# Nanobody substitutions against a Methylobacterium DUF1330 protein

The target is a DUF1330 domain-containing protein from an unclassified Methylobacterium.

Target sequence: MSVYVLIDLDVHDPEVFAEYVAKVGPLIIQYGGKVVATDPEPELYEGDWAPSLVVVLEFETRAAVRAFYDAPEYQPIRAIRINSATSNGLIAVGR

Starting nanobody, numbered sequentially along the chain: QVQLQESGGGLVQAGGSLRLSCAASGNTDSLDVMGWYRQAPGKEREFVAAIIGDRLLLYADSVKGRFTISRDNAKNTVYLQMNSLKPEDTAVYYCASMWNGYWGQGTQVTVSS

The two are predicted to dock like this:
């Protein structure tokens, strides 16, 4: 059983965002996450949702996602993302 | 169970160029974010460049305009073209699968003045 974190991003400061990219991977792994998709050119199938970057993470549980998101060591890394990109995220139950 | 192997390092005069390669082997299906780090003696390892898919190219300020990252997905190979090299670029350069946690062994780049 898995849960997925669907994240979209619109990167507006690539130089600052590079720091986020460089730092976030090890922390995702430490908290039991796996990056299962990364798409810098997602194809709009229908509707008007058209982000410039989509990332999908897989965790075993919602609790694991919250442990990662709330981790003290993630907070300065999260700040880098917020200062360089606009993003939305949600958790969906996998099958 | 991904192996990353760098090549292309060496000794070069300031102002010169080198091209590093990083060949990936093993189970490479999920290697979407690839990048280069470097570590000079007595310093912490630092980010140099990353490529996400084929399209999003990211660079540290210290190399922007001089270095170019690229990839050939058919060969599972990532490249770092390094132009206008300076003595401060001297370091061991590491290839990484940045979000999957795989690292190469490193290749030495030495830029003499």
């Amino acid at each position: 059983m898995s849960v997925y974190v669907l994240i979209d991003l619109d990167v507006h400061d690539p130089e600052v965002f590079a720091e986020y990219v460089a730092k976030v991977g090890p922390l995702i792994i430490q908290y039991g996450g796996k990056v299962v998709a990364t798409d810098p050119e997602p194809e709009l199938y229908e509707g008007d949702w058209a982000p410039s970057l989509v990332v999908v993470l897989e965790f075993e549980t919602r609790a694991a996602v919250r442990a990662f998101y709330d981790a003290p060591e993630y907070q300065p890394i999260r700040a880098i993302r917020i200062n360089s990109a606009t993003s939305n995220g949600l958790i969906a139950v996998g099958r | 169970q991904v192996q990353l192997q760098e090549s292309g390092g060496g000794l070069v005069q300031a102002g010169g160029s080198l091209r590093l390669s990083c060949a990936a082997s093993g189970n490479t299906d999920s290697l979407d974010v690839m990048g280069w780090y470097r570590q000079a003696p007595g310093k912490e390892r630092e980010f140099v460049a990353a490529i996400i898919g084929d399209r999003l190219l990211l660079y540290a300020d210290s190399v922007k305009g001089r270095f170019t990252i690229s990839r050939d997905n058919a060969k599972n190979t990532v490249y770092l073209q390094m132009n206008s090299l300076k003595p401060e670029d001297t370091a061991v350069y590491y290839c990484a699968s940045m979000w999957n946690g795989y690292w190469g062994q490193g290749t030495q780049v030495t830029v003499s003045s």

Every structure and binding outcome here is a computed prediction rather than a measurement.

## 1. M98L

M98, in the binder's CDR3, rests against V21 and A22 on a target helix. With leucine there, predicted binding is essentially unchanged. L98 keeps V21 but loses A22, which suggests that this contact with A22 matters little. The starting design remains the parent, the best design so far, on which each mutant is built.

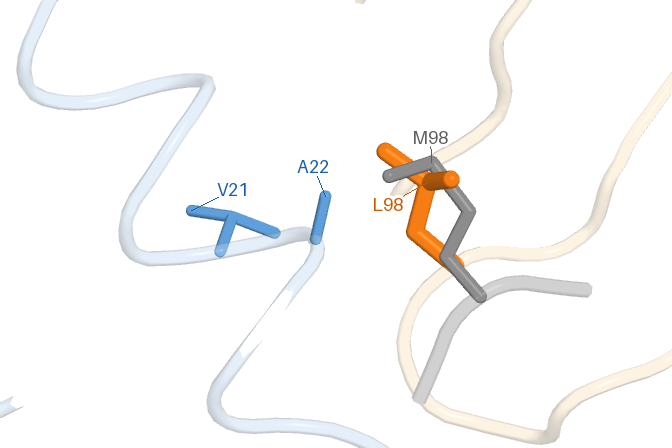
M98L beside target V21 and A22, with the old side chain gray, the new one orange and target residues blue. Dashes in these pictures mark polar contacts in a single prediction; the description keeps to bonds found in a majority of the models.

## 2. D32N and G53K

The binder's D32, in CDR1, packs against T38 on a target strand, while G53 in CDR2 grazes the target loop residue P40. This mutant is predicted to bind worse and is dropped. K53 gains packing on P40, but N32 hardly reaches T38. The weakened strand contact may outweigh the gain, though either substitution could be responsible.

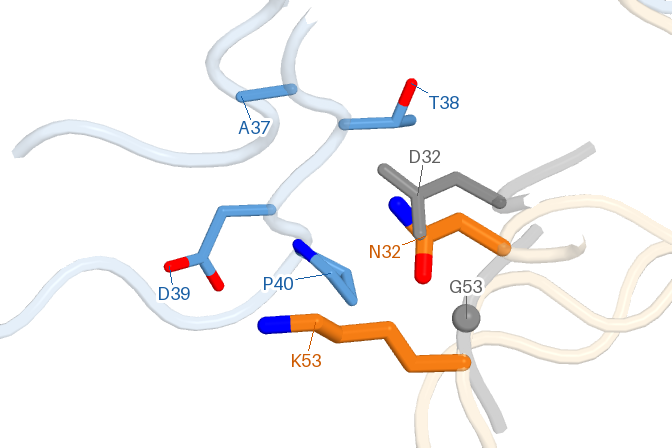
D32N and G53K with target A37, T38, D39 and P40.

## 3. I52E

I52 in CDR2 lies against the ring of target P40. Glutamate here is predicted to impair binding severely, and the parent stays. No reliable pose emerges. A likely cause is that a charged group now faces a nonpolar ring, flanked by the target's acidic D39 and E41.

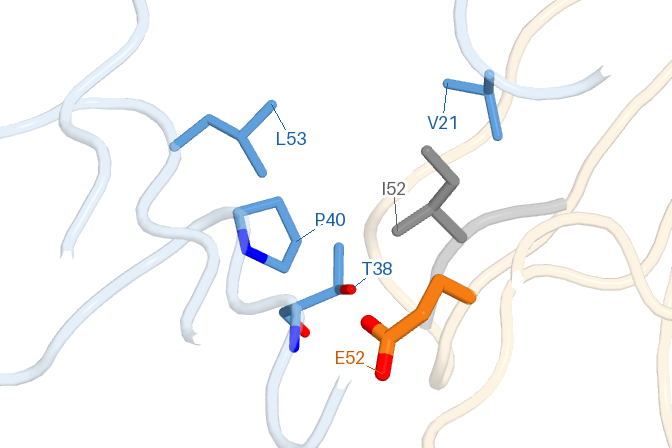
I52E with target V21, T38, P40 and L53.

## 4. D32Q and M98Y

In the parent, D32 contacts target T38, and M98 contacts target V21 and A22. The double mutant underperforms in silico and is set aside. Q32 still meets T38, and Y98 retains only V21. Losing A22 was tolerated with leucine, so the cost more plausibly comes from the bulky ring or from replacing the aspartate.

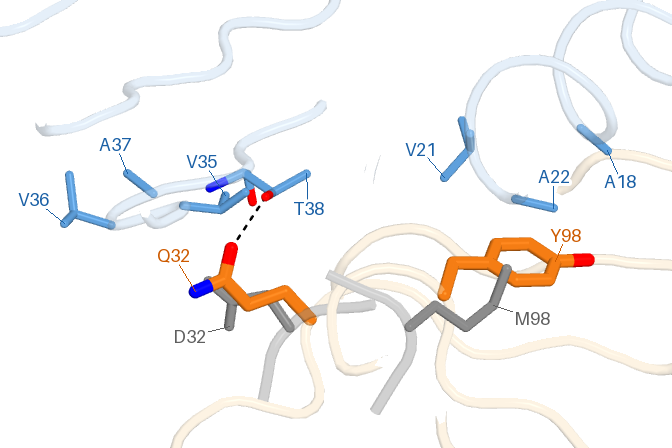
D32Q and M98Y with target A18, V21, A22 and the V35 to T38 stretch.

## 5. D32N and L58E

The substitution at D32, the partner of target T38, now accompanies one at CDR2's L58, which covers P14 and A18 on the target helix. The mutant is expected to be a much weaker binder and is discarded. Its pose is uncertain. Glutamate would bring charge onto a nonpolar patch near target E15, but its effect cannot be separated from that of D32N.

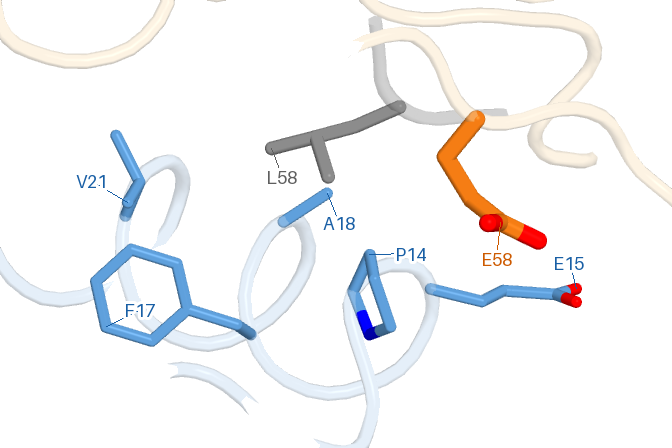
L58E with target P14, E15, F17, A18 and V21.

## 6. L56D

L56 in CDR2 only brushes target P40 and L53. Aspartate is predicted to impair binding, so leucine stays. D56 has no stable contact with the target, although the binder's I52 picks up target T38. A short, charged side chain seems poorly suited to reaching this hydrophobic surface.

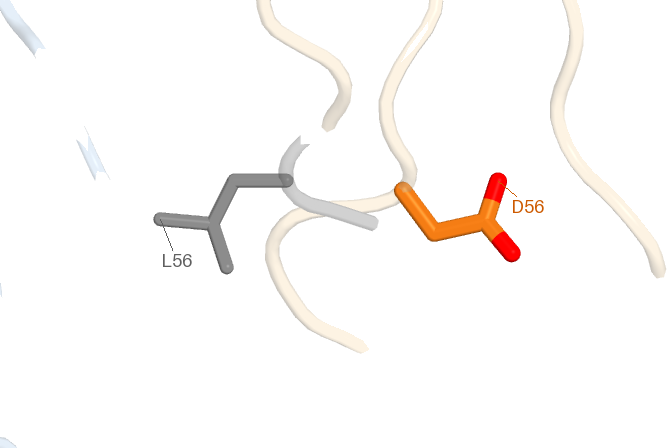
L56D, with the old binder laid onto the new pose and no target residue close enough to draw.

## 7. W99Q and G101I

W99 in CDR3 bridges the target's helix residues V21 and V24 and strand residues V35 and V55. The binder's G101 just touches target I29. Together the substitutions are predicted to bind worse and are not kept.

Q99 hydrogen-bonds to target T38 but holds only V35 of the valine cluster. I101 packs on target P26 and I29, and binder I52 gains T38. These additions apparently cannot replace the tryptophan's broad hydrophobic cover.

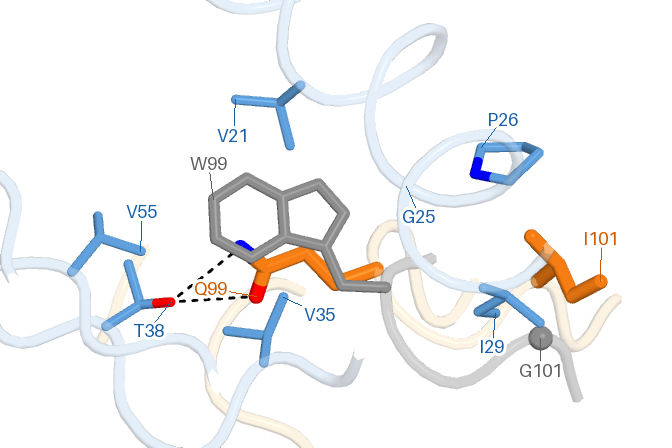
W99Q and G101I with target V21, G25, P26, I29, V35, T38 and V55.

## 8. G53R and W99Y

Binder G53 skims target P40, and W99 covers the target's valine cluster. This pair underperforms in silico, leaving the parent unchanged. R53 forms a salt bridge with target D39 and packs on P40, while binder I52 gains target T38. Y99 meets V21, V35 and T38 but loses V24 and V55, so the smaller ring is the likelier liability.

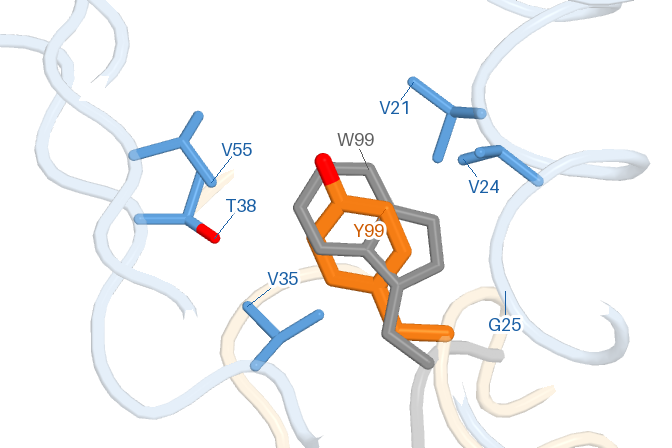
W99Y with target V21, V24, G25, V35, T38 and V55.

## 9. S30N and L56M

S30 in CDR1 makes no lasting target contact, and L56 sits at the fringe of target P40 and L53. The mutant is predicted to improve binding and becomes the parent. N30 lightly touches target V35, while M56 packs on target V11, P40 and L53. Methionine's long, flexible chain probably reaches a surface that leucine only skims, though N30 may also contribute.

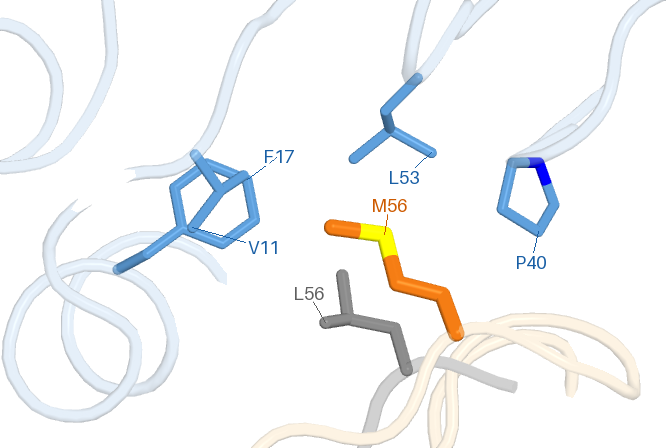
L56M with target V11, F17, P40 and L53.

## 10. M34I and G53R

M34 in CDR1 has no steady contact with the target, and G53 has only its glancing one with target P40. The result is expected to be a stronger binder, and both substitutions are carried forward.

I34 also stays off the target. R53 packs on P40 and hydrogen-bonds to the backbone of target T38. Elsewhere, binder N30 gains a hydrogen bond to the backbone of target V35, and binder R55 settles onto P40. Arginine plausibly helps secure the strand and loop, but an indirect effect of I34 cannot be excluded.

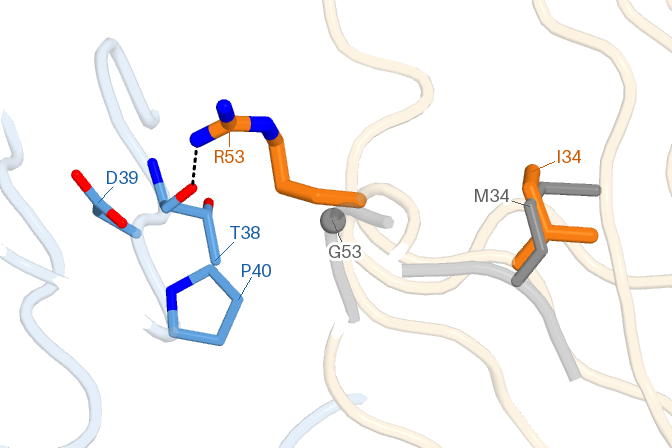
M34I and G53R with target T38, D39 and P40.

## 11. W99L

In the current parent, W99 covers target V21, V24, V35 and V55 and also hydrogen-bonds to target T38. Leucine is predicted to bind worse and is not adopted. L99 keeps only V21 and V35, although binder L58 gains packing on target A18. This single substitution suggests that hydrophobicity alone is not enough: the site favors the indole's breadth and perhaps its hydrogen bond.

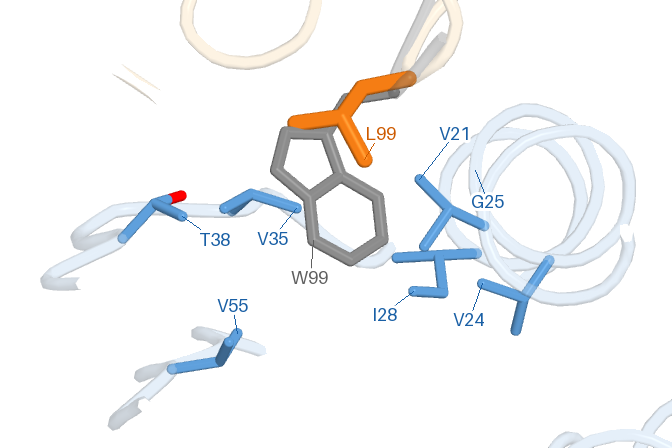
W99L with target V21, V24, G25, I28, V35, T38 and V55.

## 12. L31I and W99L

Here the replacement of W99, which spans the target's valines, is combined with a change at CDR1's L31, which has no steady target contact. The combination underperforms in silico and is dropped.

I31 remains off the target, and L99 holds only V35. Binder N30 loses its hydrogen bond to V35, and binder D32 loses both its packing and the hydrogen bond it makes to target T38 in the parent. I31 fails to rescue the leucine and may unsettle CDR1.

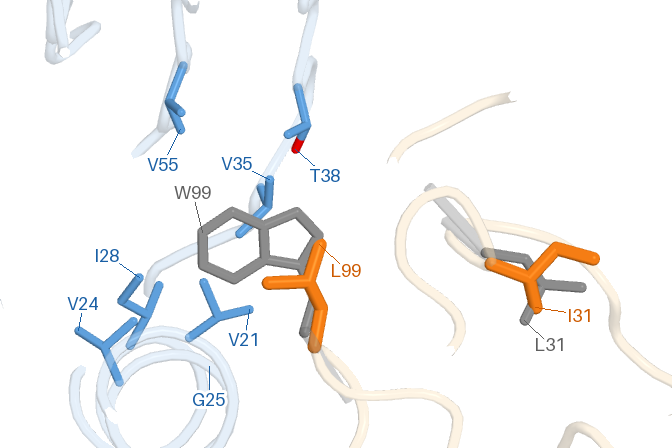
L31I and W99L with target V21, V24, G25, I28, V35, T38 and V55.

## 13. R53S and R55F

Both CDR2 arginines pack on target P40. R53 also bonds to the backbone of target T38, while R55 lies against target E41 and forms a salt bridge with it. Replacing them is predicted to impair binding, so both stay. S53 and F55 preserve the packing and the backbone bond, but the salt bridge disappears. Positive charge near this acidic loop probably matters, though neither arginine is tested alone.

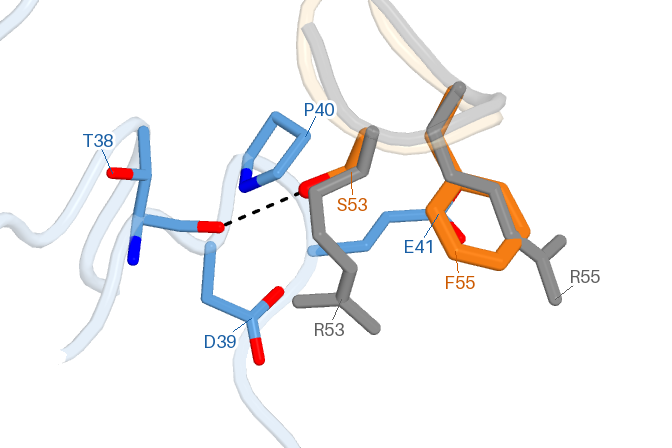
R53S and R55F with target T38, D39, P40 and E41.

## 14. D32E

Binder D32 packs against target T38 and hydrogen-bonds to it. The glutamate mutant is expected to be a weaker binder and is not kept. E32 retains those interactions, adds a bond to the T38 backbone and reaches target A37, but binder V33 loses its packing on target V21. The longer side chain may displace its neighbor, so extra local contacts need not mean a better overall fit.

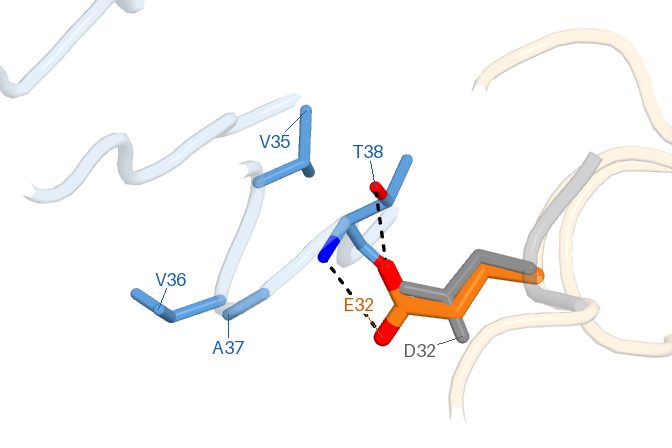
D32E with target V35, V36, A37 and T38.

## 15. R53H and G101Y

Binder R53 engages target P40 and the T38 backbone, while G101 now grazes target P26. Predicted binding is worse for this mutant, and the parent stands. H53 preserves the arginine's contacts and Y101 packs on P26, but binder V33 again leaves target V21. That loss, or the reduced positive charge, could explain the result.

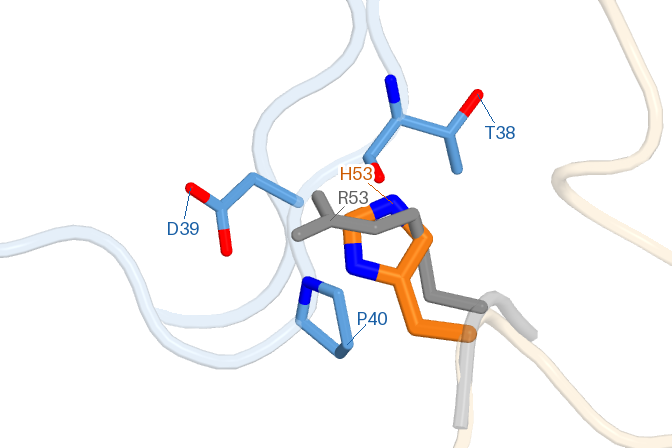
R53H with target T38, D39 and P40.

## 16. D32N and I52P

D32 is hydrogen-bonded to target T38, and I52 now packs on both P40 and L53 of the target. This mutant underperforms badly in silico and is discarded. The complex cannot be modeled with confidence. Proline may remove hydrophobic packing and distort the start of CDR2, adding to any cost of D32N.

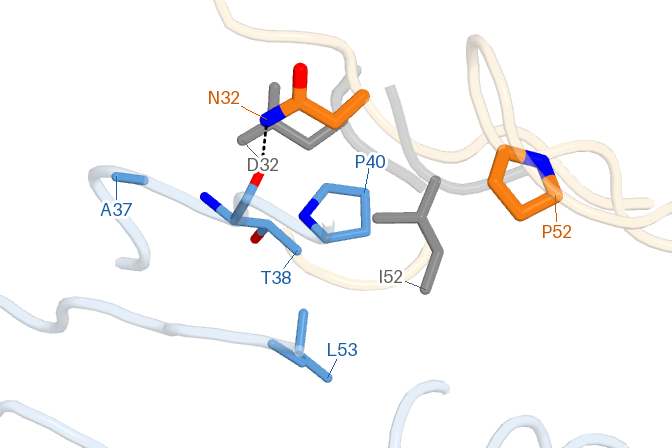
D32N and I52P with target A37, T38, P40 and L53.

## 17. D32L and I52N

These substitutions make the binder's partner for target T38 nonpolar, and its partner for target P40 and L53 polar. The mutant is predicted to bind far worse and is not retained. Again there is no dependable pose. Leucine's side chain cannot hydrogen-bond, and asparagine is a poor match for a hydrophobic patch, so both may contribute.

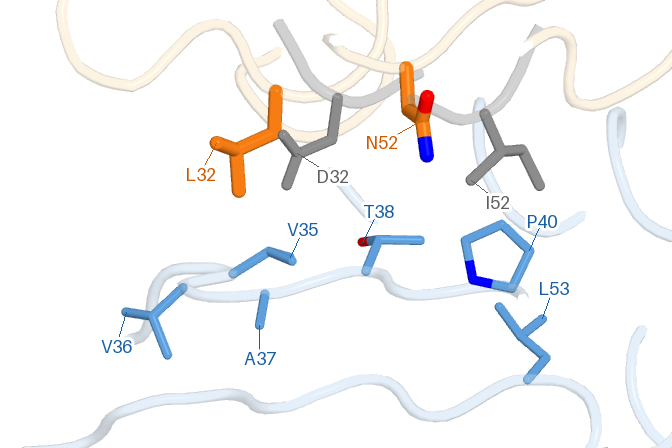
D32L and I52N with target V35 to T38, P40 and L53.

## 18. L57P

L57 lies in CDR2 between the contact residues M56 and L58, without steadily touching the target itself. The proline mutant outperforms in silico and becomes the parent. P57 makes no steady contact either, so the contacts do not explain the gain. Proline might restrict the backbone in a shape that presents its neighbors well.

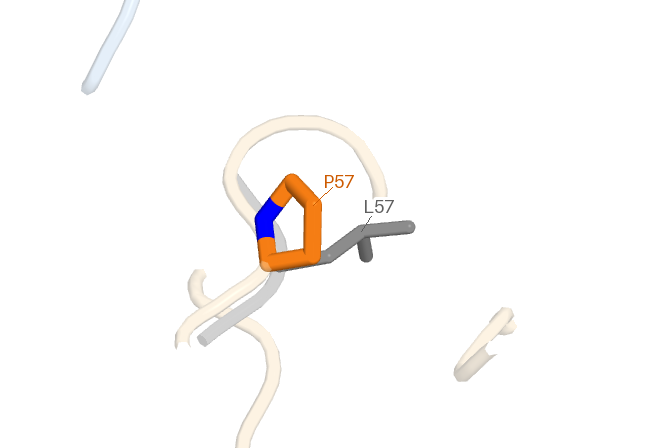
L57P, with no target residue close enough to draw.

## 19. D32P

Binder D32 still packs on target T38 and hydrogen-bonds to it. Proline here is predicted to impair binding, and aspartate stays. P32 keeps the packing but loses the bond, and binder R55 slips off target P40. Together with D32E, this suggests that the position needs both a hydrogen-bonding group and a short reach.

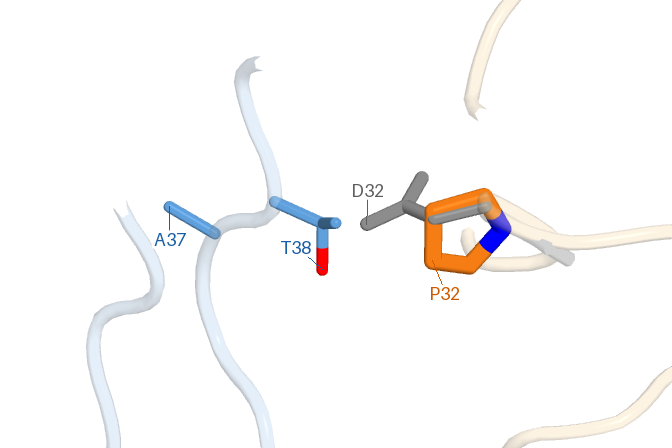
D32P with target A37 and T38.

## What this target wants from a binder

The best design is mutant 18, which carries S30N, M34I, G53R, L56M and L57P. It has a confidently modeled interface and is predicted to bind far better than the starting nanobody.

Final sequence: QVQLQESGGGLVQAGGSLRLSCAASGNTDNLDVIGWYRQAPGKEREFVAAIIRDRMPLYADSVKGRFTISRDNAKNTVYLQMNSLKPEDTAVYYCASMWNGYWGQGTQVTVSS

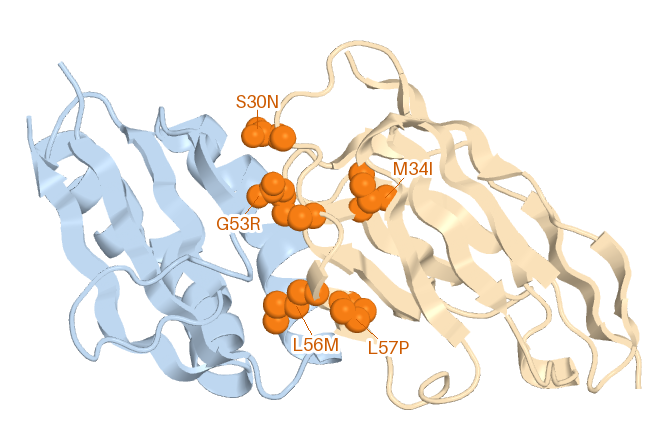
The final complex, with the target pale blue, the binder pale orange and the side chains that differ from the start as orange spheres.

The predictions favor tryptophan at binder position 99, spanning target V21, V24, G25, V35 and V55 and hydrogen-bonding to T38. They also favor a short aspartate at position 32, bonded to the same threonine. On the target helix, they favor nonpolar cover: binder V33 on V21, methionine or leucine at 98 on V21, and L58 on P14.

Around target P40, the preferred arrangement pairs hydrophobic and basic side chains in CDR2. Binder I52 covers P40 and L53, M56 extends to V11, R53 bonds to the T38 backbone, and R55 pairs with E41. Proline at binder position 57 is favored despite making no steady contact. The other retained substitutions arrived in pairs, so their individual value is uncertain.

The predictions argue against acidic residues at binder positions 52 and 56, and probably 58, against shrinking W99, and against replacing D32. Every mutant that alters I52 is predicted to bind far worse. New contacts appear worthwhile only when the existing fit across the target's helix, strand and loop survives.